# Supplementary Note: Edits to a Nanobody Against a Bacillaceae Helix-Turn-Helix Protein

The target was a helix-turn-helix protein from Bacillaceae; the sequence used may be a single domain of it. Folds of this class are common in DNA-binding proteins.

Target sequence: MKDVNVILINLDFLKAYLKDKDISQSQFADKVGVTQTTVNRIMNGKRNPGGKFIAGVLRSFNDLSFDEVFYYDKALSTE

The binder was a nanobody of 113 residues, and both chains are numbered sequentially from their first residue.

Starting binder sequence: QVQLVESGGGLVQPGRSLRLSCAASGYTISNYNLAWYRQAPGKQRELVASISVRGTQLYADSVKGRFTISRDNGKNTVYLQMNSLKPEDTAVYYCNVQVSDYWGQGTQVTVSS

The predicted pose of the binder on its target:
């Protein structure tokens, strides 16, 4: 039996972070290197983050770590 | 089983302070972002403050500069220091491990002259 790794976004944290830094979704998309449509879908829970999004966030925001913004699906990682 | 128990609420006059505590059991909080939410009667639950696994603190605009979130991983507890309380801060306050479905009963904070 093999677990499937699914990476999800802590949306409450990310939204609060962007609001704290006064960064719009358009500005966020530009910094991360994805489309504004992709950001909108991710922020509304309609799309999971891909490798480009994850790498873009961590590269563009040196004050953020993976564990703050992302997490593994707990239903697939039974404690 | 996972439990979150909020305490420290009460009735206070405007301008006064309260300190809320949230004790966690059934798991260790050190690997998780923690948050305080609040819900006033007839309103949607809103994020008040969060503290990340690395200690990054984020606040709603309405409480920034007045509230301070902190964590003590050794006591498995998260805190909310609430200074300069206003009537608008009246609500039930909940702590939460972000991205979890666990919610306790909360602790009532009432700010009234």
């Amino acid at each position: 039996m093999k677990d499937v790794n699914v990476i999800l976004i802590n949306l409450d944290f990310l939204k609060a972070y962007l609001k704290d830094k006064d960064i719009s979704q358009s500005q966020f998309a530009d910094k991360v290197g994805v489309t504004q449509t992709t950001v909108n879908r991710i922020m509304n829970g309609k799309r999971n983050p891909g490798g480009k999004f994850i790498a873009g966030v961590l590269r563009s925001f040196n004050d953020l770590s993976f564990d703050e913004v992302f997490y593994y699906d707990k239903a697939l990682s039974t404690e | 089983q996972v439990q979150l128990v909020e305490s420290g609420g009460g009735l206070v006059q405007p301008g006064r302070s309260l300190r809320l505590s949230c004790a966690a059991s059934g798991y260790t909080i050190s690997n998780y972002n923690l948050a305080w939410y609040r819900q006033a009667p007839g309103k949607q639950r809103e994020l008040v403050a969060s503290i990340s696994v690395r200690g990054t603190q984020l606040y709603a605009d309405s409480v920034k500069g007045r509230f301070t979130i902190s964590r003590d991983n050794g006591k498995n507890t998260v805190y909310l220091q609430m200074n300069s309380l206003k009537p608008e801060d009246t609500a039930v306050y909940y702590c939460n491990v972000q991205v979890s479905d666990y919610w306790g009963q909360g602790t009532q904070v009432t700010v009234s002259s």

The structures and binding outcomes below were all computed; however plausible, none was measured.

The site on the target combined two helical stretches with nearby loop and strand residues. One stretch offered D12, F13, A16, Y17 and D20, a greasy patch edged with acids. The other offered D67 and E68. N10 and S65 lay in loops and Y71 in a strand.

In the starting model, the binder's CDR2 covered most of this surface. S52 and T56 hydrogen-bonded to target E68, R54 lay against S65 and E68, V53 rested on D67, and L58 sat among F13, A16, Y17 and D20. From CDR1, the N33 side chain hydrogen-bonded to the backbone of E68. In CDR3, Q98 hydrogen-bonded to N10, while V99 touched N10 and Y71. The framework added Y37, hydrogen-bonded to D12, and K64, in a salt bridge with D20.

Each candidate below carried its edits on the working design, meaning the best design up to that point.

## 1. V99->T/Y102->L

V99->T/Y102->L vs. the starting design, predicted binding: a plain advantage to the variant. It became the working design. Both edits were in CDR3. V99 had packed against target N10 and Y71, and T99 kept both contacts. Threonine is close to valine in size but carries a hydroxyl, which may suit the polar N10 better. Residue 102 had no steady target contact as either tyrosine or leucine, so the contacts do not show what its change contributed.

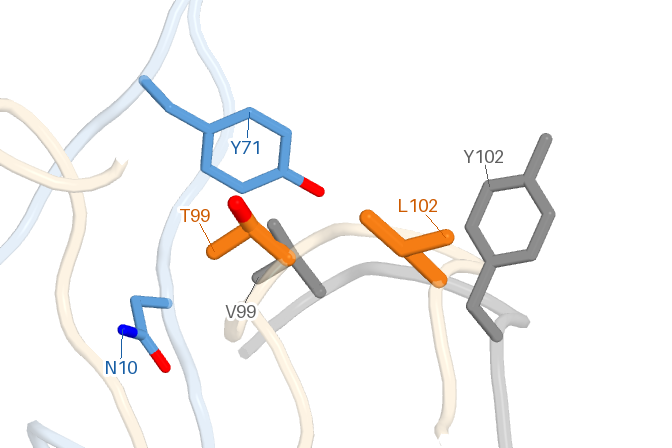
Close-up of V99->T/Y102->L beside target residues N10 and Y71, with the old side chains in gray, the new ones in orange and the target's residues in blue. Each close-up shows one of several predicted models, with close polar atoms joined by dashes; the text counts only contacts that most of the models share.

## 2. V53->I/T99->V

According to the structural model, V53->I/T99->V decreased binding to the target, and the working design stayed as it was. In CDR2, V53 had rested on target D67; in CDR3, T99 had packed on N10 and Y71. The variant's own interface could not be modelled with confidence, so its new contacts are unknown. T99->V undid an edit from candidate 1, removing the hydroxyl beside N10, which may have contributed. The effect of the larger isoleucine at 53 could not be separated from it.

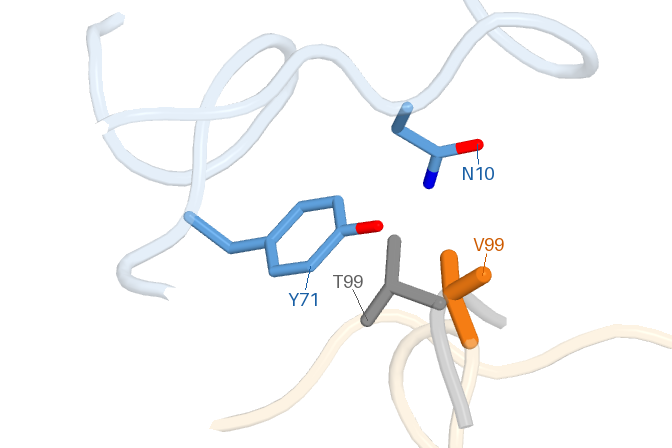
Close-up of T99->V, with target residues N10 and Y71.

## 3. R54->Y/T99->F

Entry for the R54->Y/T99->F variant. Computed verdict: a severely impaired binder, not carried forward. R54, in CDR2, had lain against target E68, an acid that suits arginine's positive charge. Tyrosine is neutral, so that attraction would be lost. At 99, phenylalanine replaced a small polar residue that had touched N10 and Y71 with a bulky aromatic one. Either change could have done the harm, and no dependable model of the new interface was available to decide between them.

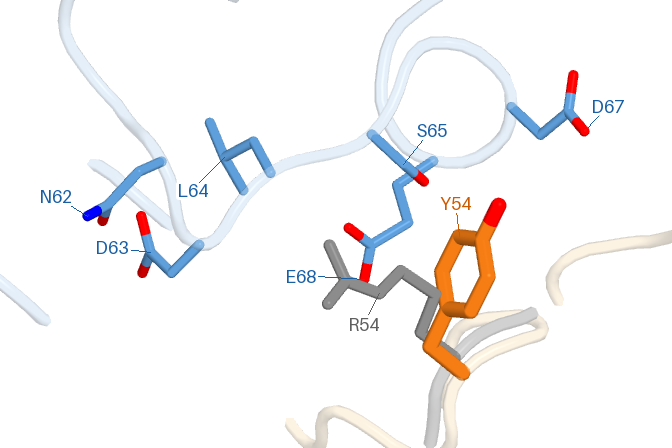
Close-up of R54->Y, laid onto the earlier design's pose, with target residues including S65, D67 and E68.

## 4. V53->P/T99->I

Logged V53->P/T99->I. Predicted affinity for the target: worsened, leaving the working design in place. The edits removed V53 from its place on target D67 and T99 from its place on N10 and Y71. Isoleucine is larger than threonine and has no hydroxyl, so it may have suited the polar N10 less well. Proline at 53 was also a substantial change in shape, and the pair does not reveal which edit mattered more. The replacement contacts could not be placed reliably.

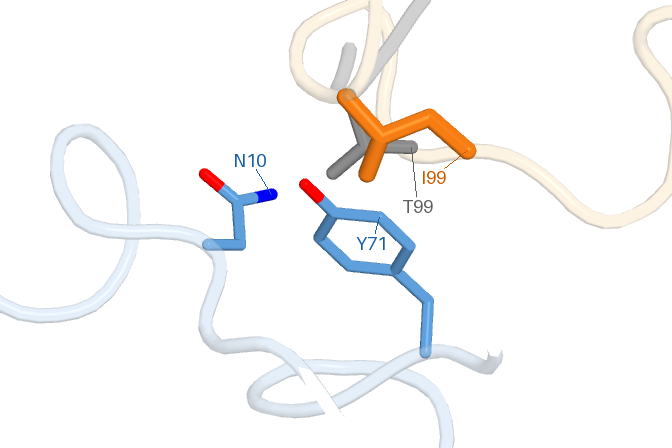
Close-up of T99->I, with target residues N10 and Y71.

## 5. S52->V/V53->N

S52->V/V53->N vs. the working design, predicted binding: a large advantage to the working design, which was retained. These neighbors in CDR2 faced the second helical stretch. S52 had hydrogen-bonded to target E68 and packed on it, while V53 had rested on D67. Valine is about as small as serine, but its side chain cannot hydrogen-bond, a likely cost beside an acid. Asparagine at 53 exchanged a hydrophobic side chain for a polar one, and its share of the loss is unresolved.

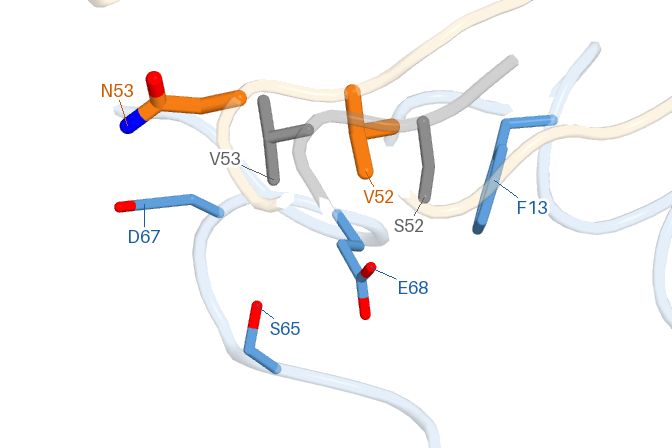
Close-up of S52->V/V53->N, with target residues F13, S65, D67 and E68.

## 6. V53->H/R54->T

According to the structural model, V53->H/R54->T decreased binding to the target, and the working design did not change. Before the edits, V53 had packed on target D67 and R54 on E68. Threonine is shorter than arginine and uncharged, so it could not offer E68 the same electrostatic attraction. Histidine brought a larger, polar ring to a position where valine had been compact and hydrophobic. The new arrangement was not modelled with any certainty, and the two effects remain entangled.

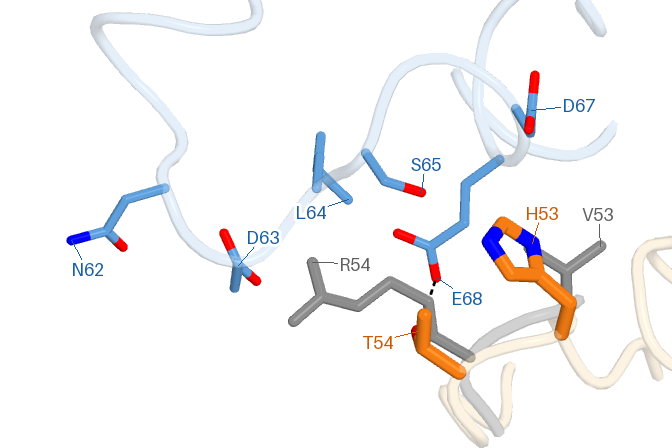
Close-up of V53->H/R54->T, with target residues including S65, D67 and E68.

## 7. S52->R/L58->P

Entry for the S52->R/L58->P variant. Computed verdict: a severely impaired binder, set aside. S52 had hydrogen-bonded to target E68. L58, at the far end of CDR2, had filled the patch formed by F13, A16, Y17 and D20. Arginine might seem attractive beside an acid, but it is far larger than serine and may not have fitted. Proline is more compact and rigid than leucine and would probably fill the patch less well. The individual contributions are unknown.

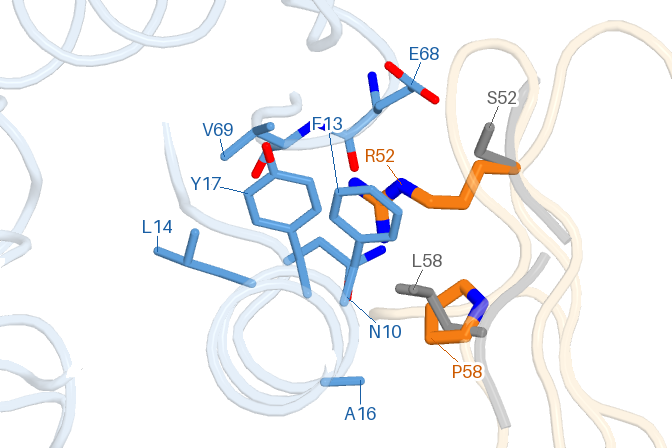
Close-up of S52->R/L58->P, laid onto the earlier design's pose, with target residues including F13, A16, Y17 and E68.

## 8. T56->I/L58->R

Logged T56->I/L58->R. Predicted affinity for the target: much worsened, so neither edit was kept. T56 had hydrogen-bonded to target E68, which isoleucine's side chain cannot do. L58 had packed on F13, A16, Y17 and D20. Arginine there placed a charge against a largely hydrophobic patch, probably a poor match even with acidic D20 nearby. The variant had no trustworthy modelled pose, and this pairing alone could not show whether T56->I was harmful.

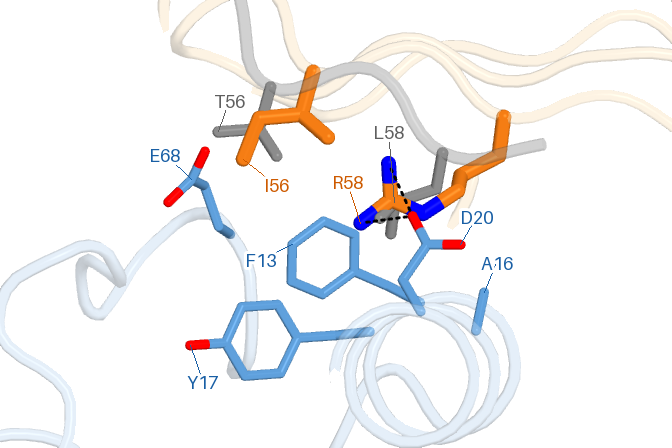
Close-up of T56->I/L58->R, with target residues F13, A16, Y17, D20 and E68.

## 9. T28->S/T56->I

T28->S/T56->I vs. the working design, predicted binding: a plain advantage to the variant, which became the new working design. Residue 28, in CDR1, had no steady target contact before or after. At 56, the hydrogen bond to target E68 disappeared, and I56 made only light contact with F13, D63, L64 and E68. Neighbors gained more: S52 now also packed on F13, V53 packed on E68, and the backbone of R54 hydrogen-bonded to E68. These gains may have outweighed the lost bond, though the pair does not prove that I56 caused them.

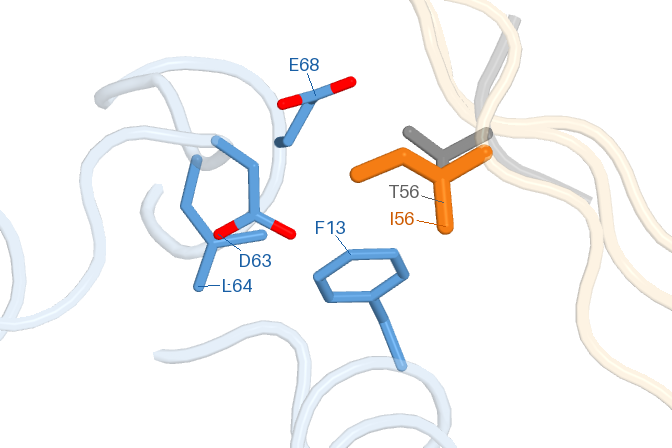
Close-up of T56->I, with target residues F13, D63, L64 and E68.

## 10. S52->R/G55->V

According to the structural model, S52->R/G55->V strongly decreased binding to the target; the working design held. S52 had been packed on target F13 and E68 and hydrogen-bonded to E68, while G55 had only grazed E68. Both replacements were bulkier, so crowding is a reasonable suspicion. Arginine's charge, nominally suited to E68, did not rescue the pair. No confident set of new contacts was available to test this or to divide the blame.

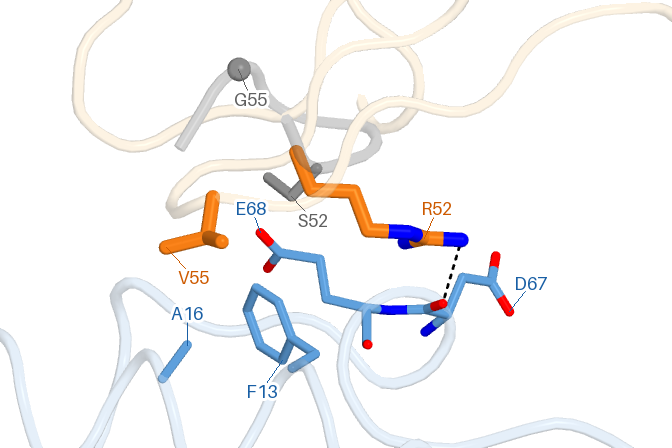
Close-up of S52->R/G55->V, with target residues F13, A16, D67 and E68.

## 11. R54->W/T99->R

Entry for the R54->W/T99->R variant. Computed verdict: a severely impaired binder, not adopted. R54 had packed on target S65 and E68, with its backbone hydrogen-bonded to E68. Tryptophan kept the bulk but lost the positive charge that suits this acid. At 99, a long charged side chain replaced the small threonine that had rested on N10 and Y71, and it was probably too large for that spot. The model did not settle where either new residue would sit.

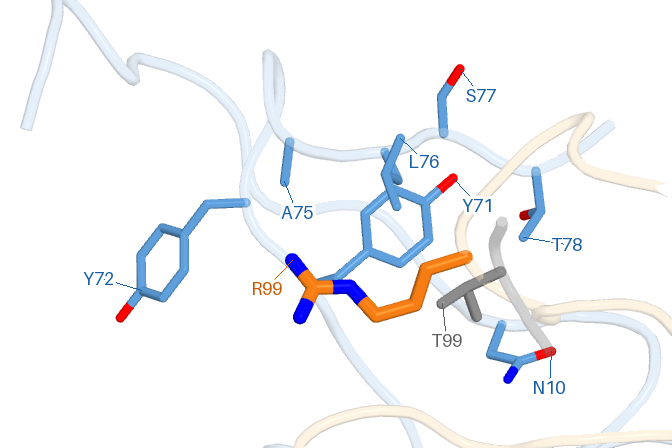
Close-up of T99->R, with target residues including N10, Y71 and Y72.

## 12. I56->T/T99->Y

Logged I56->T/T99->Y. Predicted affinity for the target: much worsened, and the working design was kept. The first edit restored the starting residue at 56, where isoleucine had made only light contacts with target F13, D63, L64 and E68. The second replaced T99, which had packed on N10 and Y71, with tyrosine. Tyrosine retains a hydroxyl but is much larger, so size may have been the difficulty. How much the reversal at 56 contributed is unclear, as the new interface was not confidently resolved.

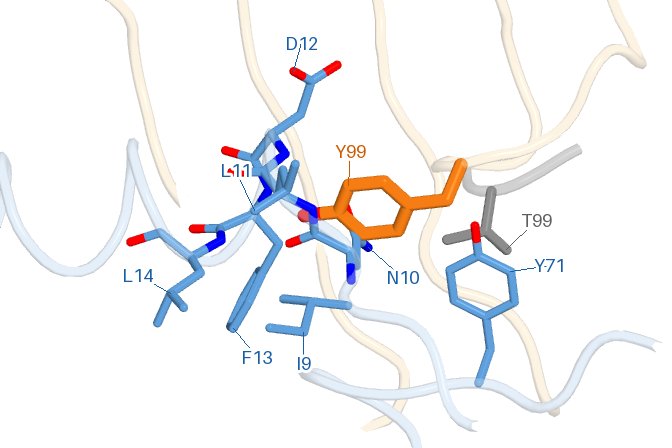
Close-up of T99->Y, laid onto the earlier design's pose, with target residues including N10, D12, F13 and Y71.

## 13. V53->I/S100->T

V53->I/S100->T vs. the working design, predicted binding: a large advantage to the variant, which replaced it. V53 had packed on target E68. I53 packed on both D67 and E68, and its backbone also hydrogen-bonded to E68. Isoleucine's slightly larger hydrophobic side chain may have covered this surface better. Residue 100, in CDR3, had no steady target contact as serine or threonine, so its part is unexplained. V53->I had also appeared in candidate 2, which fared worse, but there it came with T99->V and before the change at 56.

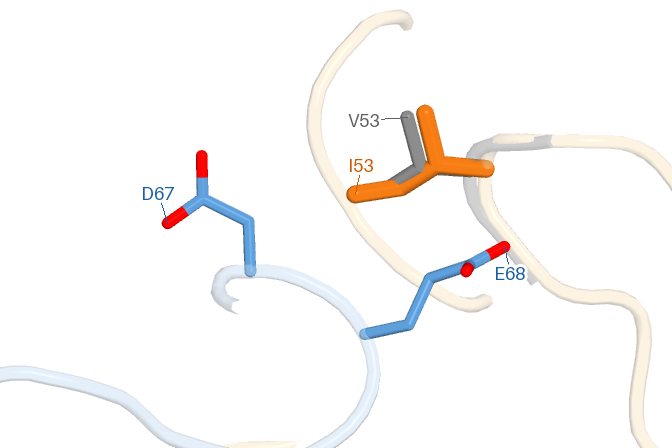
Close-up of V53->I, with target residues D67 and E68.

## 14. T99->P/L102->Y

According to the structural model, T99->P/L102->Y decreased binding to the target, and the working design was unaltered. P99 still packed on target N10 and Y71, but the neighboring Q98 lost its hydrogen bond to N10. Proline is unusually rigid and may have disturbed this part of CDR3. L102->Y restored the starting residue at a position without steady target contact in either form, so any effect it had is not visible in the contacts.

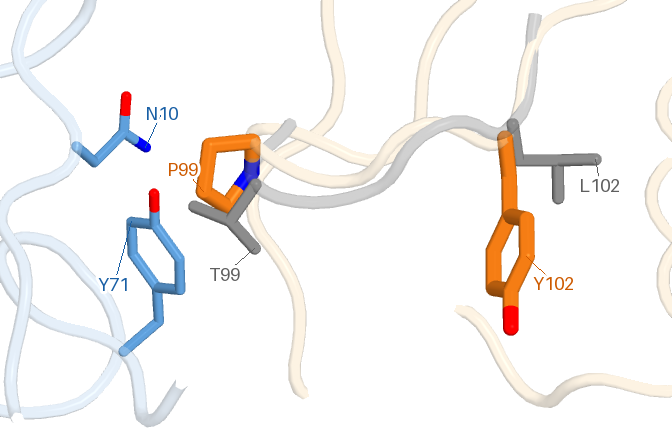
Close-up of T99->P/L102->Y, with target residues N10 and Y71.

## 15. N31->S/T99->P

Entry for the N31->S/T99->P variant. Computed verdict: an impaired binder, not carried forward. N31, in CDR1, had no steady target contact, and neither did its serine replacement. P99 again kept its packing on target N10 and Y71, and again the hydrogen bond from Q98 to N10 was missing. With a different partner from the one in candidate 14, the shared T99->P is the likelier source of that loss, although neither candidate tested it alone.

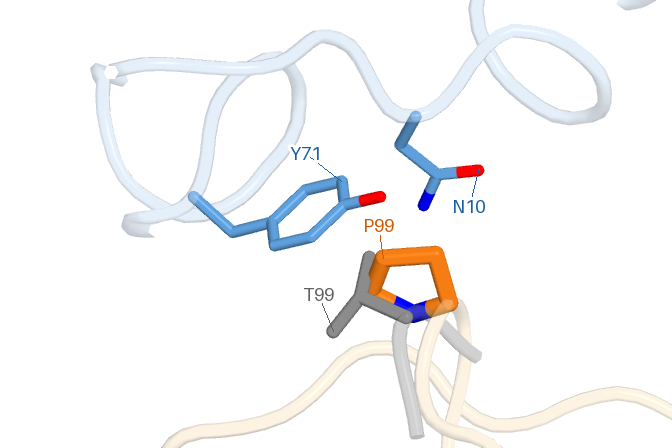
Close-up of T99->P, with target residues N10 and Y71.

## 16. L58->V/Q98->L

Logged L58->V/Q98->L. Predicted affinity for the target: much worsened, with no change to the working design. L58 had packed on target F13, A16, Y17 and D20. Valine is also hydrophobic but smaller, and may have filled the patch incompletely. Q98 had hydrogen-bonded to N10 and packed on it; leucine's side chain can pack but cannot form that bond. Both losses are plausible causes, and the uncertain model of the variant does not rank them.

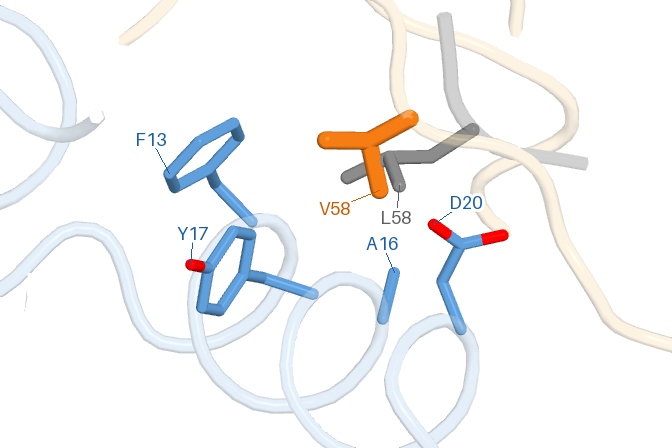
Close-up of L58->V, with target residues F13, A16, Y17 and D20.

## 17. N33->S/S52->V

N33->S/S52->V vs. the working design, predicted binding: a large advantage to the working design, which remained in use. Both residues had served target E68. The N33 side chain had hydrogen-bonded to its backbone, and S52 had hydrogen-bonded to E68 while also packing on F13. Serine is polar but shorter than asparagine, so it may not have reached as well. Valine removed the hydrogen-bonding group at 52. Which loss weighed more cannot be told.

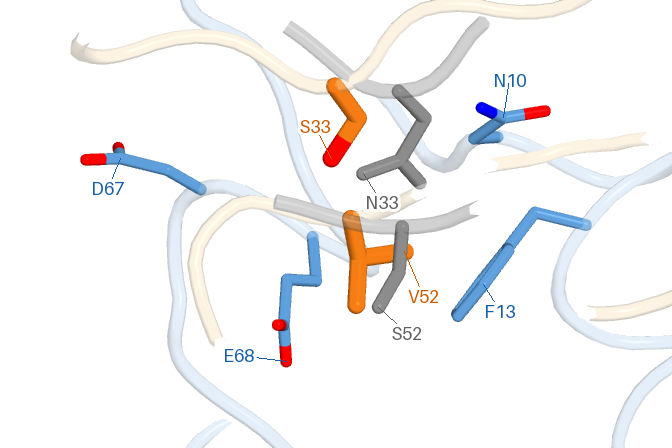
Close-up of N33->S/S52->V, with target residues N10, F13, D67 and E68.

## 18. I53->L/T99->W

According to the structural model, I53->L/T99->W strongly decreased binding to the target, and the edits were dropped. I53 had packed on target D67 and E68, with its backbone hydrogen-bonded to E68. Leucine is equally hydrophobic in character but branches differently, so its fit could have changed. Tryptophan at 99 was a far larger replacement for the threonine that had touched N10 and Y71, and its bulk is the more obvious concern. The pairing leaves the question open.

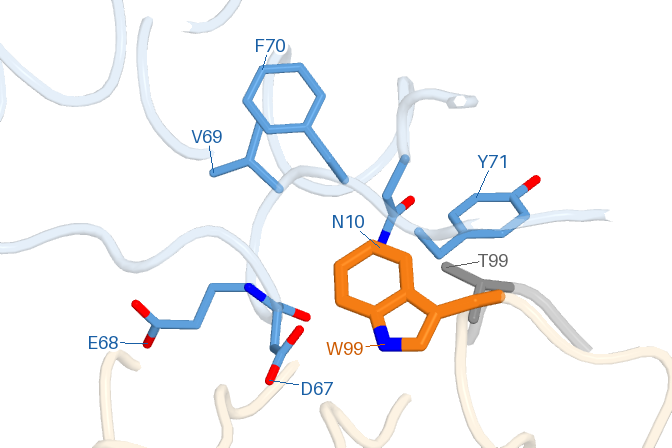
Close-up of T99->W, with target residues including N10, E68 and Y71.

## 19. S52->Y/L58->F

Entry for the S52->Y/L58->F variant. Computed verdict: a severely impaired binder, not retained. S52 had packed on target F13 and E68 and hydrogen-bonded to E68; L58 had packed on F13, A16, Y17 and D20. Tyrosine kept a hydroxyl and phenylalanine kept hydrophobic character, but both were bulkier than the residues they replaced. Excess size is therefore a plausible common cause, though no reliable new pose was available to confirm it.

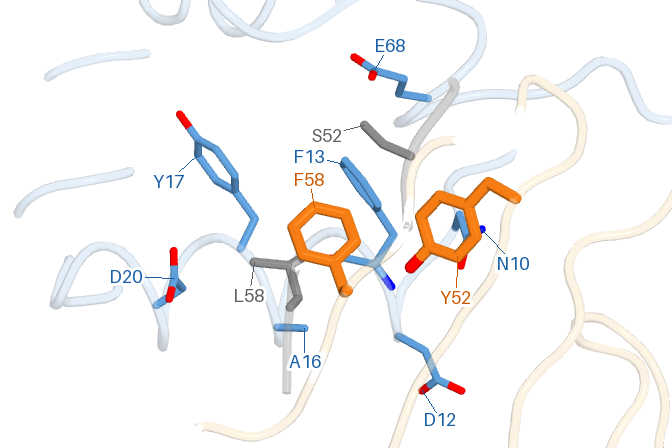
Close-up of S52->Y/L58->F, with target residues including F13, A16, Y17 and E68.

## The final design

The best design overall was candidate 13, predicted to bind far better than the starting design. It combined T28->S, V53->I, T56->I, V99->T, S100->T and Y102->L. Its interface was modelled with moderate confidence, and included framework contacts from L47 to target D12 and from D61 to K19, the latter a salt bridge.

Final binder sequence: QVQLVESGGGLVQPGRSLRLSCAASGYSISNYNLAWYRQAPGKQRELVASISIRGIQLYADSVKGRFTISRDNGKNTVYLQMNSLKPEDTAVYYCNVQTTDLWGQGTQVTVSS

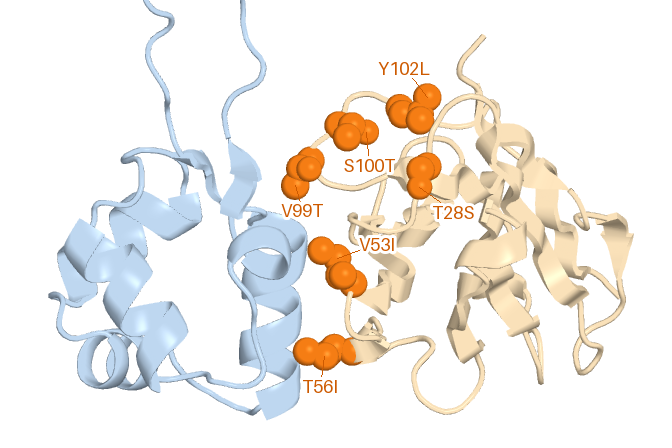
The whole final complex, with the target in pale blue, the binder in pale orange and the side chains that differ from the start shown as orange spheres.

## What this target wants from a binder

The predictions favor a binder that treats target E68 as its anchor. N33 and S52 both hydrogen-bonded to it, and every candidate that changed either fared much worse. Position 52 appears to need a side chain both small and polar: valine, arginine and tyrosine all coincided with large losses, always alongside another edit. R54 also seems worth keeping, since its charge suits E68 and none of its neutral replacements was in a successful candidate.

Position 58 favors leucine against the patch of F13, A16, Y17 and D20. Proline, arginine, valine and phenylalanine all appeared in much weaker candidates, which argues against charge and against departures from leucine's size and shape. Position 53 favors isoleucine on D67 and E68, but apparently only in the right context, as the same edit failed alongside T99->V. Proline, asparagine, histidine and leucine gave no gain there.

In CDR3, Q98 is best kept for its hydrogen bond to N10. Position 99 favors threonine, small and polar, beside N10 and Y71. Large side chains there accompanied the heaviest losses, while valine, isoleucine and proline accompanied more moderate ones. At 56, isoleucine was in the improved designs despite its light contacts, so a hydrogen bond at that position seems dispensable.

The changes at 28, 100 and 102 touched nothing steadily, and their value remains unexplained. Because every candidate carried two edits, these preferences are best treated as predictions to be tested one residue at a time.